Researcher: A phenylalanine in a target loop stands out at this site, with both CDR and framework residues of an antibody Fv gathered around it. The target is a type 11 methyltransferase from Bifidobacterium pseudolongum, possibly just one domain.

Target: MGKDKQTLLLETLRVLKKGGTFAIHDIMSKARYGDMNAFVSKLKAMGYEDVQLIDTTDGKFMSRKEAVLLGLCGSTLLIGKK

Starting Fv: VH: QVQLQESGPGLVKPSETLSLTCTVSGGSILSSSYAWGWIRQPPGKGLEWIGSIYIGGVTYYNPSLKSRVTISVDTSKNQFSLKMNSMTAADTAVYYCARIKLADIGGIMTIEQGAIDYWGQGTLVTVSS VL: QSALTQPPSVSGAPGQRVAISCTGSSAVNFDDFDVHWYQQLPRTAPKLLIYGNDKRPSGVPDRFSGSQSGTSASLVITGLQPEDEADYFCQSYDGSLRARVFGTGTKVTVL

Modelled complex:
Amino acid sequence: MGKDKQTLLLETLRVLKKGGTFAIHDIMSKARYGDMNAFVSKLKAMGYEDVQLIDTTDGKFMSRKEAVLLGLCGSTLLIGKK
Amino acid sequence: QVQLQESGPGLVKPSETLSLTCTVSGGSILSSSYAWGWIRQPPGKGLEWIGSIYIGGVTYYNPSLKSRVTISVDTSKNQFSLKMNSMTAADTAVYYCARIKLADIGGIMTIEQGAIDYWGQGTLVTVSS
Amino acid sequence: QSALTQPPSVSGAPGQRVAISCTGSSAVNFDDFDVHWYQQLPRTAPKLLIYGNDKRPSGVPDRFSGSQSGTSASLVITGLQPEDEADYFCQSYDGSLRARVFGTGTKVTVL
């Protein structure tokens, strides 16, 4: 269930040293991760700063054509500050 | 084994723009485990971080240089680049490109506190008329 | 500005112990951000020596060790060898500036 990955992320984020930028890059489909837009809102409400989901296949770092060839479609960066 | 090689002009006129490129071989810049950075060292002096770039085009710059620095990637060539505007004599330095190994805690990367595990050989850039 | 402070030089005879301090301002907290150390031999690029406060990459001898507490960190070289004559830099992160910061550098001389 996608909530299992969100729960593991929350627990890992809780034990990180404060300060700096945390990042997770993965294929974040709803089936794998659940509703990640809602998760971003939850993180912001908990006090995490600058939380974003960034499509890493939009051409700035990896094109959609490269993503198809490499099997990385749906690759997303969750990034924020603790 | 990963290797980093700087290329670009060794001489830049005052007020002009420095352009440097770092070519990465033996590994891909398409990695969530690494960020890619630029550091400089004026002759006989210490090291200064210029900035770094991470996946998604996310950049981090030294605040003292941020207004005149751009770091970018060209994934098709496995390269990343530095552009620094408005060069002065104070910018004369050896410029290094670098790979930054991110700290991994439970699959979460901590970007700013990673160590530089590979450095390029460095290229001297002199700013002179 | 915002550099980590290191002694300009330290020296020791072969076989002796030397220590290099690295001190941050109040804005640099080594409890929150790791300290890394680099060795720079004359006319060469720096090389990673210690990462994550106290970890040695493969190929770095165990006579090099690192530690930290609060705003202070230390690199210790035991059994000093002639090839250890180099400049040494600490590096961490200033959370207030949001910038990677290097130490001022220490020249190690082997007598």

Modeller: That is target Phe61, numbering sequentially along each chain. Elsewhere, CDR-H3 pairs with the backbone of a target strand at Thr21 and Ala23. All structures and outcomes here are computed, with no binding measured.

Researcher: Heavy-chain Gly57 grazes target Phe61, and light-chain Phe33 rests on target Gly19 and Gly20. How would G57V with F33L change the interaction?

Modeller: It is predicted to weaken it. No reliable pose emerges, so contacts cannot explain why.

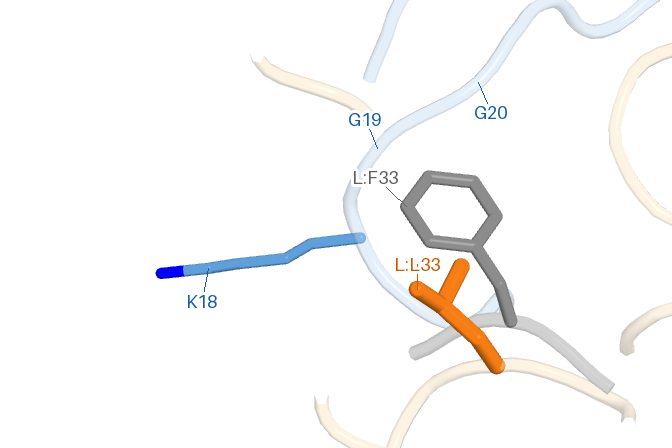
Light-chain F33L, laid onto the earlier pose near target Lys18, Gly19 and Gly20, with old side chains gray, new orange and target residues blue. Throughout, dashed lines are the polar contacts of just the one model drawn; some don't hold up in repeat predictions, and the text doesn't count them.

Researcher: Heavy-chain Tyr60 brushes target Thr21 and Ile79, while heavy-chain Thr110 lies against target Leu16. Y60F with T110D: gain, loss, or wash?

Modeller: A large predicted gain, giving a new incumbent. Heavy-chain Phe60 packs against target Thr21, while heavy-chain Asp110 makes only glancing contacts. Light-chain Arg98 gains a salt bridge to target Glu49. Losing the hydroxyl may let the ring settle closer, but neither mutation is isolated.

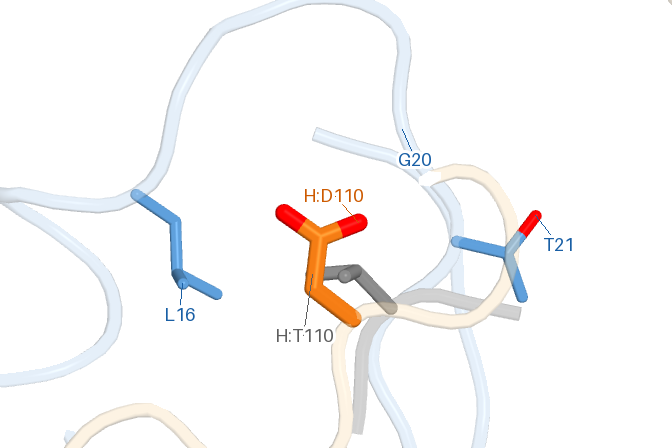
Heavy-chain T110D beside target Leu16, Gly20 and Thr21.

Researcher: Light-chain Asp34 forms a salt bridge with target Lys17. What is your verdict on D34E plus G57M, at the heavy-chain glycine beside target Phe61?

Modeller: A major hindrance, as modelled. Light-chain Glu34 loses the bridge despite keeping the charge. Heavy-chain Met57 reaches target Ile54, but heavy-chain Val73 and Thr75 leave target Phe61, suggesting that the added bulk displaces the framework.

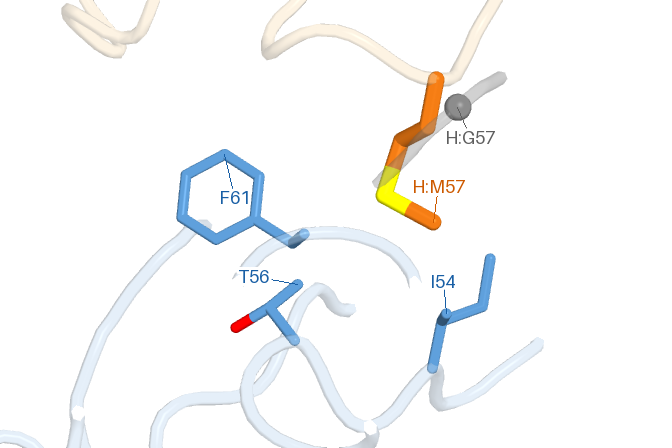
Heavy-chain G57M with target Ile54, Thr56 and Phe61.

Researcher: Heavy-chain Ile55 contacts target His25 and Phe61, and heavy-chain Gly56 skims target Ile54, Thr56 and Phe61. Predict the consequence of I55F with G56A.

Modeller: Probably weaker engagement. The new ring adds target Thr56 and Met62, while the alanine makes only faint contacts. Heavy-chain Thr75 loses target Met62, and the bridge to target Glu49 goes. CDR-H2 may be crowded.

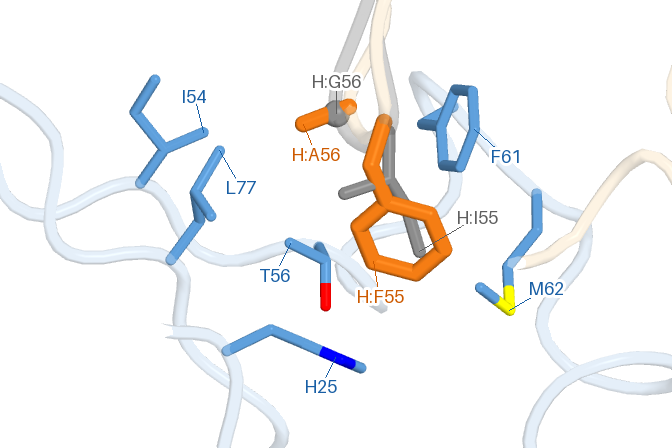
Heavy-chain I55F and G56A among target His25, Thr56, Phe61 and Met62.

Researcher: How would heavy-chain I55F fare with light-chain D31G instead? That aspartate makes a backbone hydrogen bond to target Lys17.

Modeller: Predicted binding stays about the same, so the incumbent stands. Glycine keeps the bond, which needs no side chain, and the ring again reaches target Thr56. This points tentatively to G56A as the previous variant's problem.

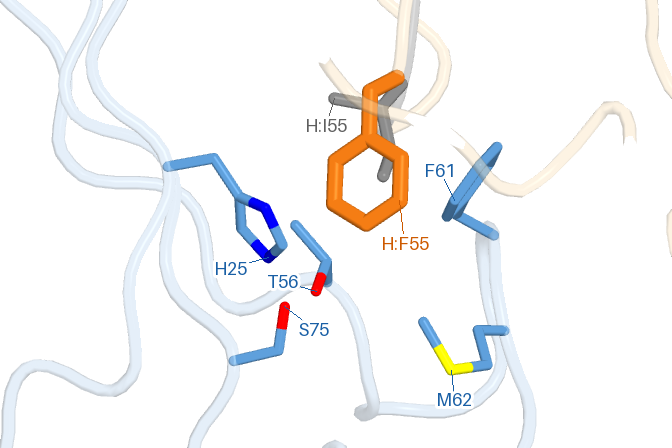
Heavy-chain I55F near target His25, Thr56, Phe61 and Met62.

Researcher: Heavy-chain Leu30 touches target Phe61, and heavy-chain Met109 both packs against target Ala23 and pairs with its backbone. Quick check on L30I with M109Y: gain, loss, or wash?

Modeller: A predicted gain, and both are carried forward. Heavy-chain Ile30 now spans target Phe61, Met62 and Leu70, so its branching may suit that hydrophobic patch. The tyrosine keeps the backbone pairing, and heavy-chain Asp110 and light-chain Arg98 gain hydrogen bonds to target Thr21. The credit cannot be divided.

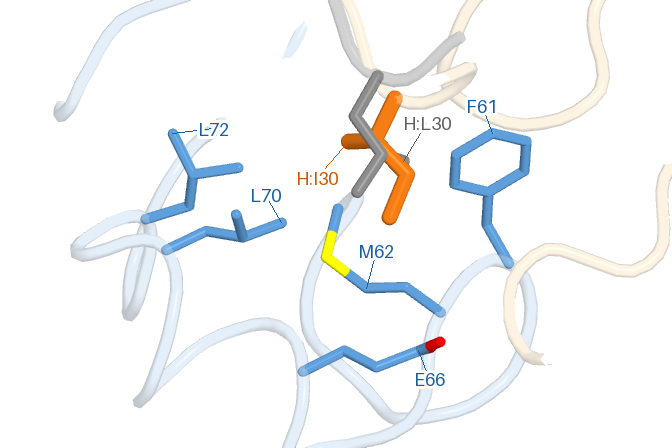
Heavy-chain L30I with target Phe61, Met62, Glu66 and Leu70.

Researcher: Heavy-chain Glu112 lies against target Gly20 and Thr21, hydrogen bonding to the latter. Is heavy-chain E112D, with the reversal I30L at that hydrophobic patch, a help, a hindrance, or neither?

Modeller: A predicted hindrance. Leucine loses target Leu70. The shorter acid keeps its bonds to target Thr21 but leaves Gly20, and heavy-chain Asp110 loses its hydrogen bond. That fits a preference for isoleucine without proving it.

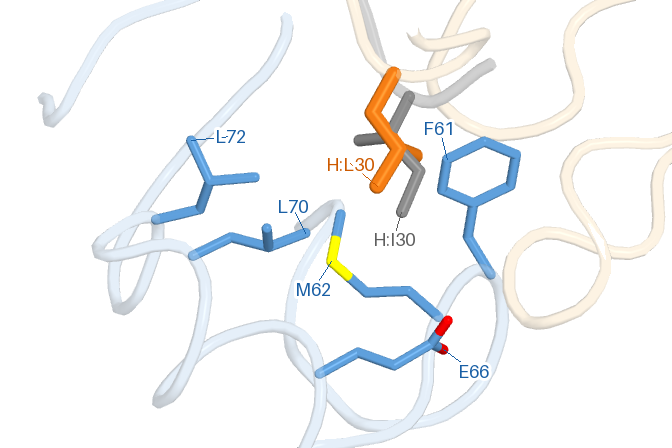
Heavy-chain I30L with target Phe61, Met62, Leu70 and Leu72.

Researcher: Predict the consequence of heavy-chain E112G with Q113T. The glutamate bonds to target Thr21, and the glutamine just brushes target Gly19.

Modeller: Probably no change, and the incumbent stays. Glycine scarcely meets target Thr21, and the threonine has no steady contact. Heavy-chain Asp110 gains packing on target Leu16, and light-chain Arg98 regains target Glu49. The glutamate's bonds appear dispensable, perhaps because neighbors compensate.

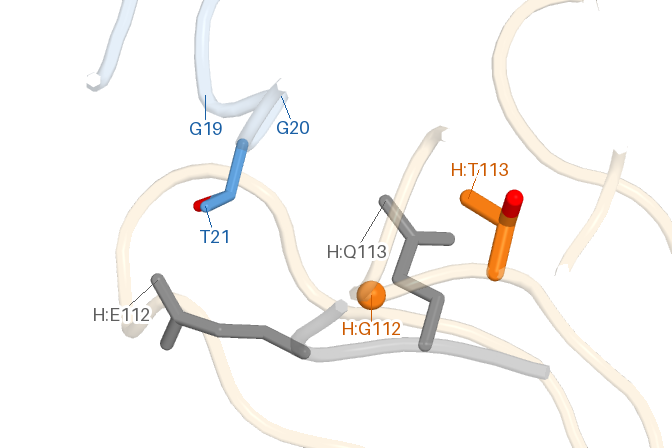
Heavy-chain E112G and Q113T near target Gly19, Gly20 and Thr21.

Researcher: Light-chain Arg98 bonds to target Thr21 and lies against the like-charged target Lys81. How would R98S change things, together with E112L at the same heavy-chain glutamate?

Modeller: It should weaken predicted binding sharply. The leucine packs along target Thr21, Phe22 and Ala23, while the serine hardly reaches Thr21. Removing a possible repulsion doesn't rescue it. The arginine's reach may matter, or leucine may intrude on the strand pairing.

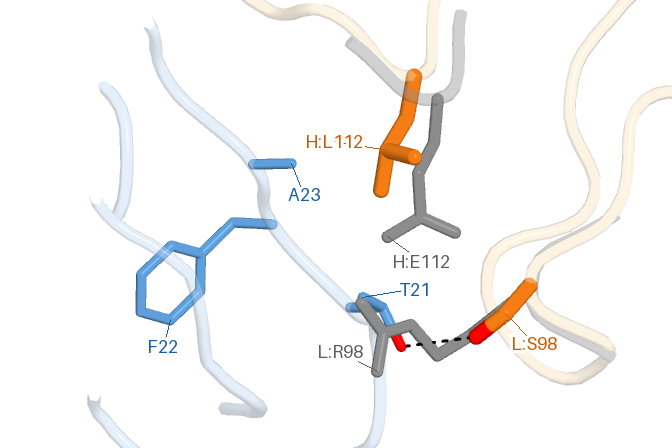
Heavy-chain E112L and light-chain R98S near target Thr21, Phe22 and Ala23, with the old binder laid onto the new pose.

Researcher: Heavy-chain Gly56 skims the target's Phe61 region, and light-chain Asp32 grazes target Lys17. G56P with D32G: gain, loss, or wash?

Modeller: A large predicted loss. The light-chain glycine still grazes that lysine. Proline presses on target Lys60 and Phe61, but heavy-chain Ile30, Ile55 and Thr75 lose contacts with target Met62, His25 and Glu66, respectively. Its constrained backbone may distort CDR-H2.

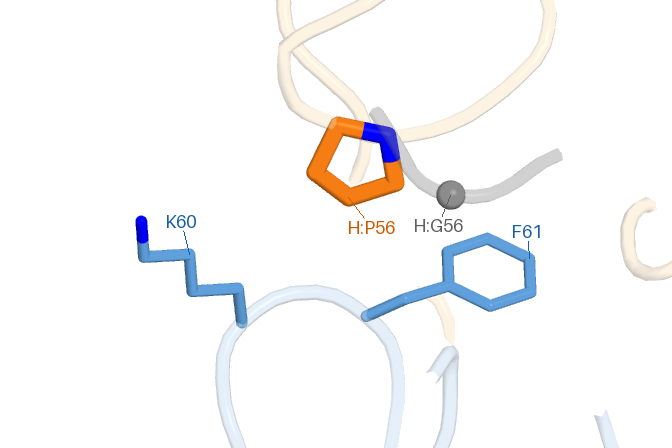
Heavy-chain G56P beside target Lys60 and Phe61, with the old binder laid onto the new pose.

Researcher: Heavy-chain Tyr54 covers target Ala23 and Leu77, while heavy-chain Ile30 holds the patch around target Phe61. Your verdict on I30V with Y54R?

Modeller: A severe hindrance in the prediction, with no trustworthy pose. Shortening one hydrophobic side chain and placing a charge against nonpolar residues could each be costly.

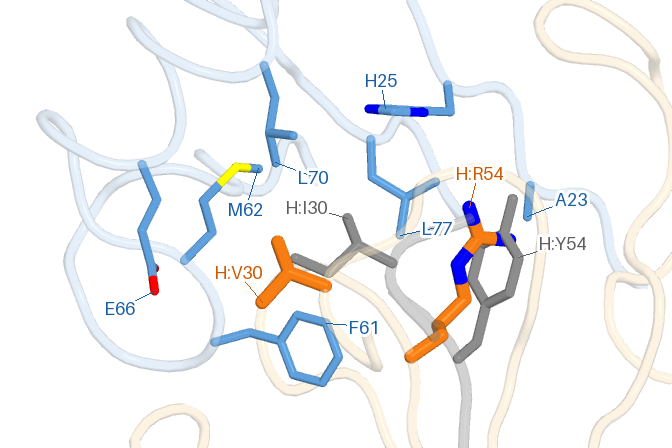
Heavy-chain I30V and Y54R with target Ala23, Phe61, Met62, Leu70 and Leu77.

Researcher: Predict the consequence of heavy-chain G57D with light-chain D32E. The old residues lightly touch target Phe61 and Lys17, respectively.

Modeller: Probably much weaker engagement. The new acids only graze target Lys60 and Lys18, forming no salt bridges. Valine, methionine and aspartate at heavy-chain 57 all accompany losses, suggesting the loop needs glycine, though each comes with a light-chain mutation.

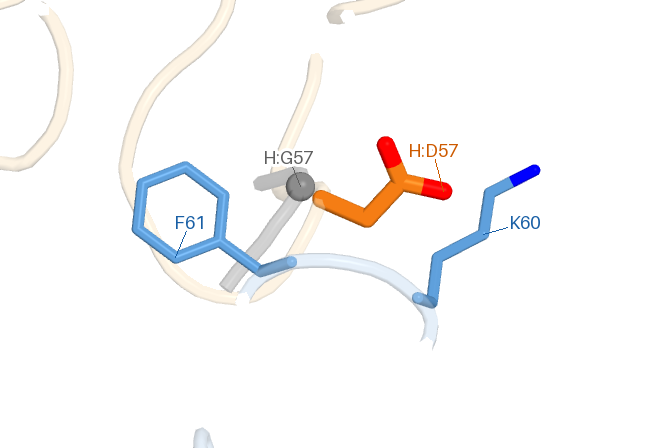
Heavy-chain G57D near target Lys60 and Phe61.

Researcher: Heavy-chain Tyr109 pairs with target Ala23, and heavy-chain Asp110 touches target Gly20 and bonds to the Thr21 backbone. How would Y109F with D110G change the interaction?

Modeller: It is expected to weaken it greatly. Phenylalanine keeps the pairing, but glycine loses the bond, and heavy-chain Ile111 slips off target Ala23. Extra flexibility may loosen CDR-H3, although the missing hydroxyl could also matter.

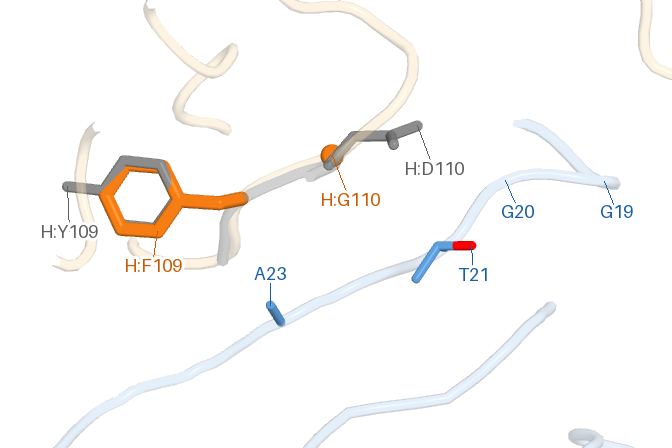
Heavy-chain Y109F and D110G along target Gly19, Gly20, Thr21 and Ala23.

Researcher: Light-chain Asp34 now has no steady contact, and heavy-chain Glu112 still bonds to target Thr21. E112G with D34P: gain, loss, or wash?

Modeller: A predicted gain, making this the incumbent. The glycine hardly touches the target and the proline has no steady contact, yet light-chain Asp32 gains a salt bridge to target Lys17. Since E112G with Q113T is neutral, proline may help by shaping CDR-L1, though no variant tests it alone.

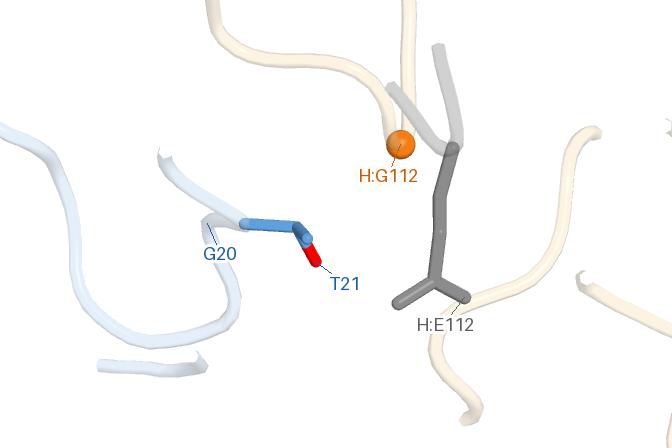
Heavy-chain E112G beside target Gly20 and Thr21.

Researcher: Light-chain Asp32 holds that bridge, and light-chain Phe33 rests on target Lys17 and Gly20. Is D32I with F33M a help, a hindrance, or neither?

Modeller: A large predicted hindrance. Isoleucine still touches the lysine but cannot pair with its charge, and methionine makes only faint contact. Light-chain Arg98 also loses backbone bonds to target Gly19 and Gly20. A flat ring probably suits this glycine-rich surface better.

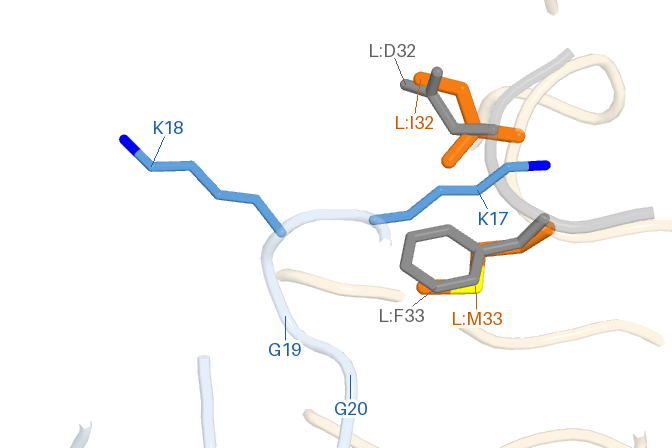
Light-chain F33M and D32I by target Lys17, Lys18, Gly19 and Gly20.

Researcher: Which design comes out best?

Modeller: The one with heavy-chain L30I, Y60F, M109Y, T110D and E112G, plus light-chain D34P. Its modelled interface is confident, and its predicted binding is far better than at the start.

Final Fv: VH: QVQLQESGPGLVKPSETLSLTCTVSGGSIISSSYAWGWIRQPPGKGLEWIGSIYIGGVTFYNPSLKSRVTISVDTSKNQFSLKMNSMTAADTAVYYCARIKLADIGGIYDIGQGAIDYWGQGTLVTVSS VL: QSALTQPPSVSGAPGQRVAISCTGSSAVNFDDFPVHWYQQLPRTAPKLLIYGNDKRPSGVPDRFSGSQSGTSASLVITGLQPEDEADYFCQSYDGSLRARVFGTGTKVTVL

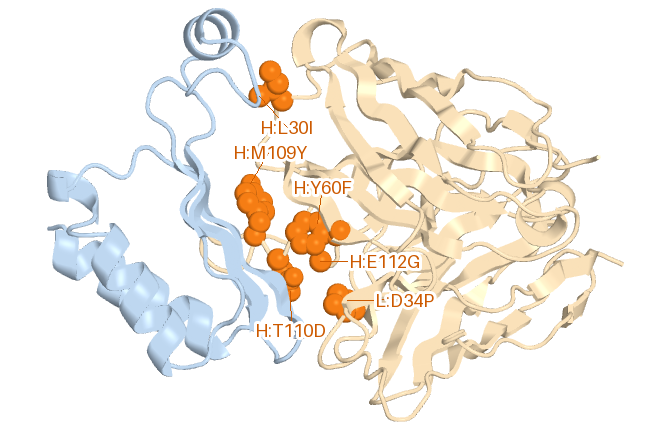
The final complex, with the target pale blue, the binder pale orange and side chains that differ from the start as orange spheres.

Researcher: So what does this target want?

Modeller: The predictions favor hydrophobic cover around target Phe61, from heavy-chain Ile30, Ile55 and Val73, with heavy-chain Thr75 bonding to target Glu66. Along the target strands, they favor aromatics at heavy-chain 54 and 60, backbone pairing through heavy-chain 109 and 111, and aspartate at heavy-chain 110. Heavy-chain Ile108, never varied, nestles among target Leu9, Leu13, Phe22 and Ile24.

Around target Lys17 to Gly20, they favor light-chain Asp32 for charge, Phe33 for flat packing and Arg98 for hydrogen bonds, with Pro34 possibly shaping CDR-L1. Heavy-chain 112 can do without a side chain. Since every mutation comes paired, the cautions are tentative: avoid replacing heavy-chain Gly56 or Gly57, putting charge at heavy-chain 54, or stripping the side chains from heavy-chain Asp110 and light-chain Arg98.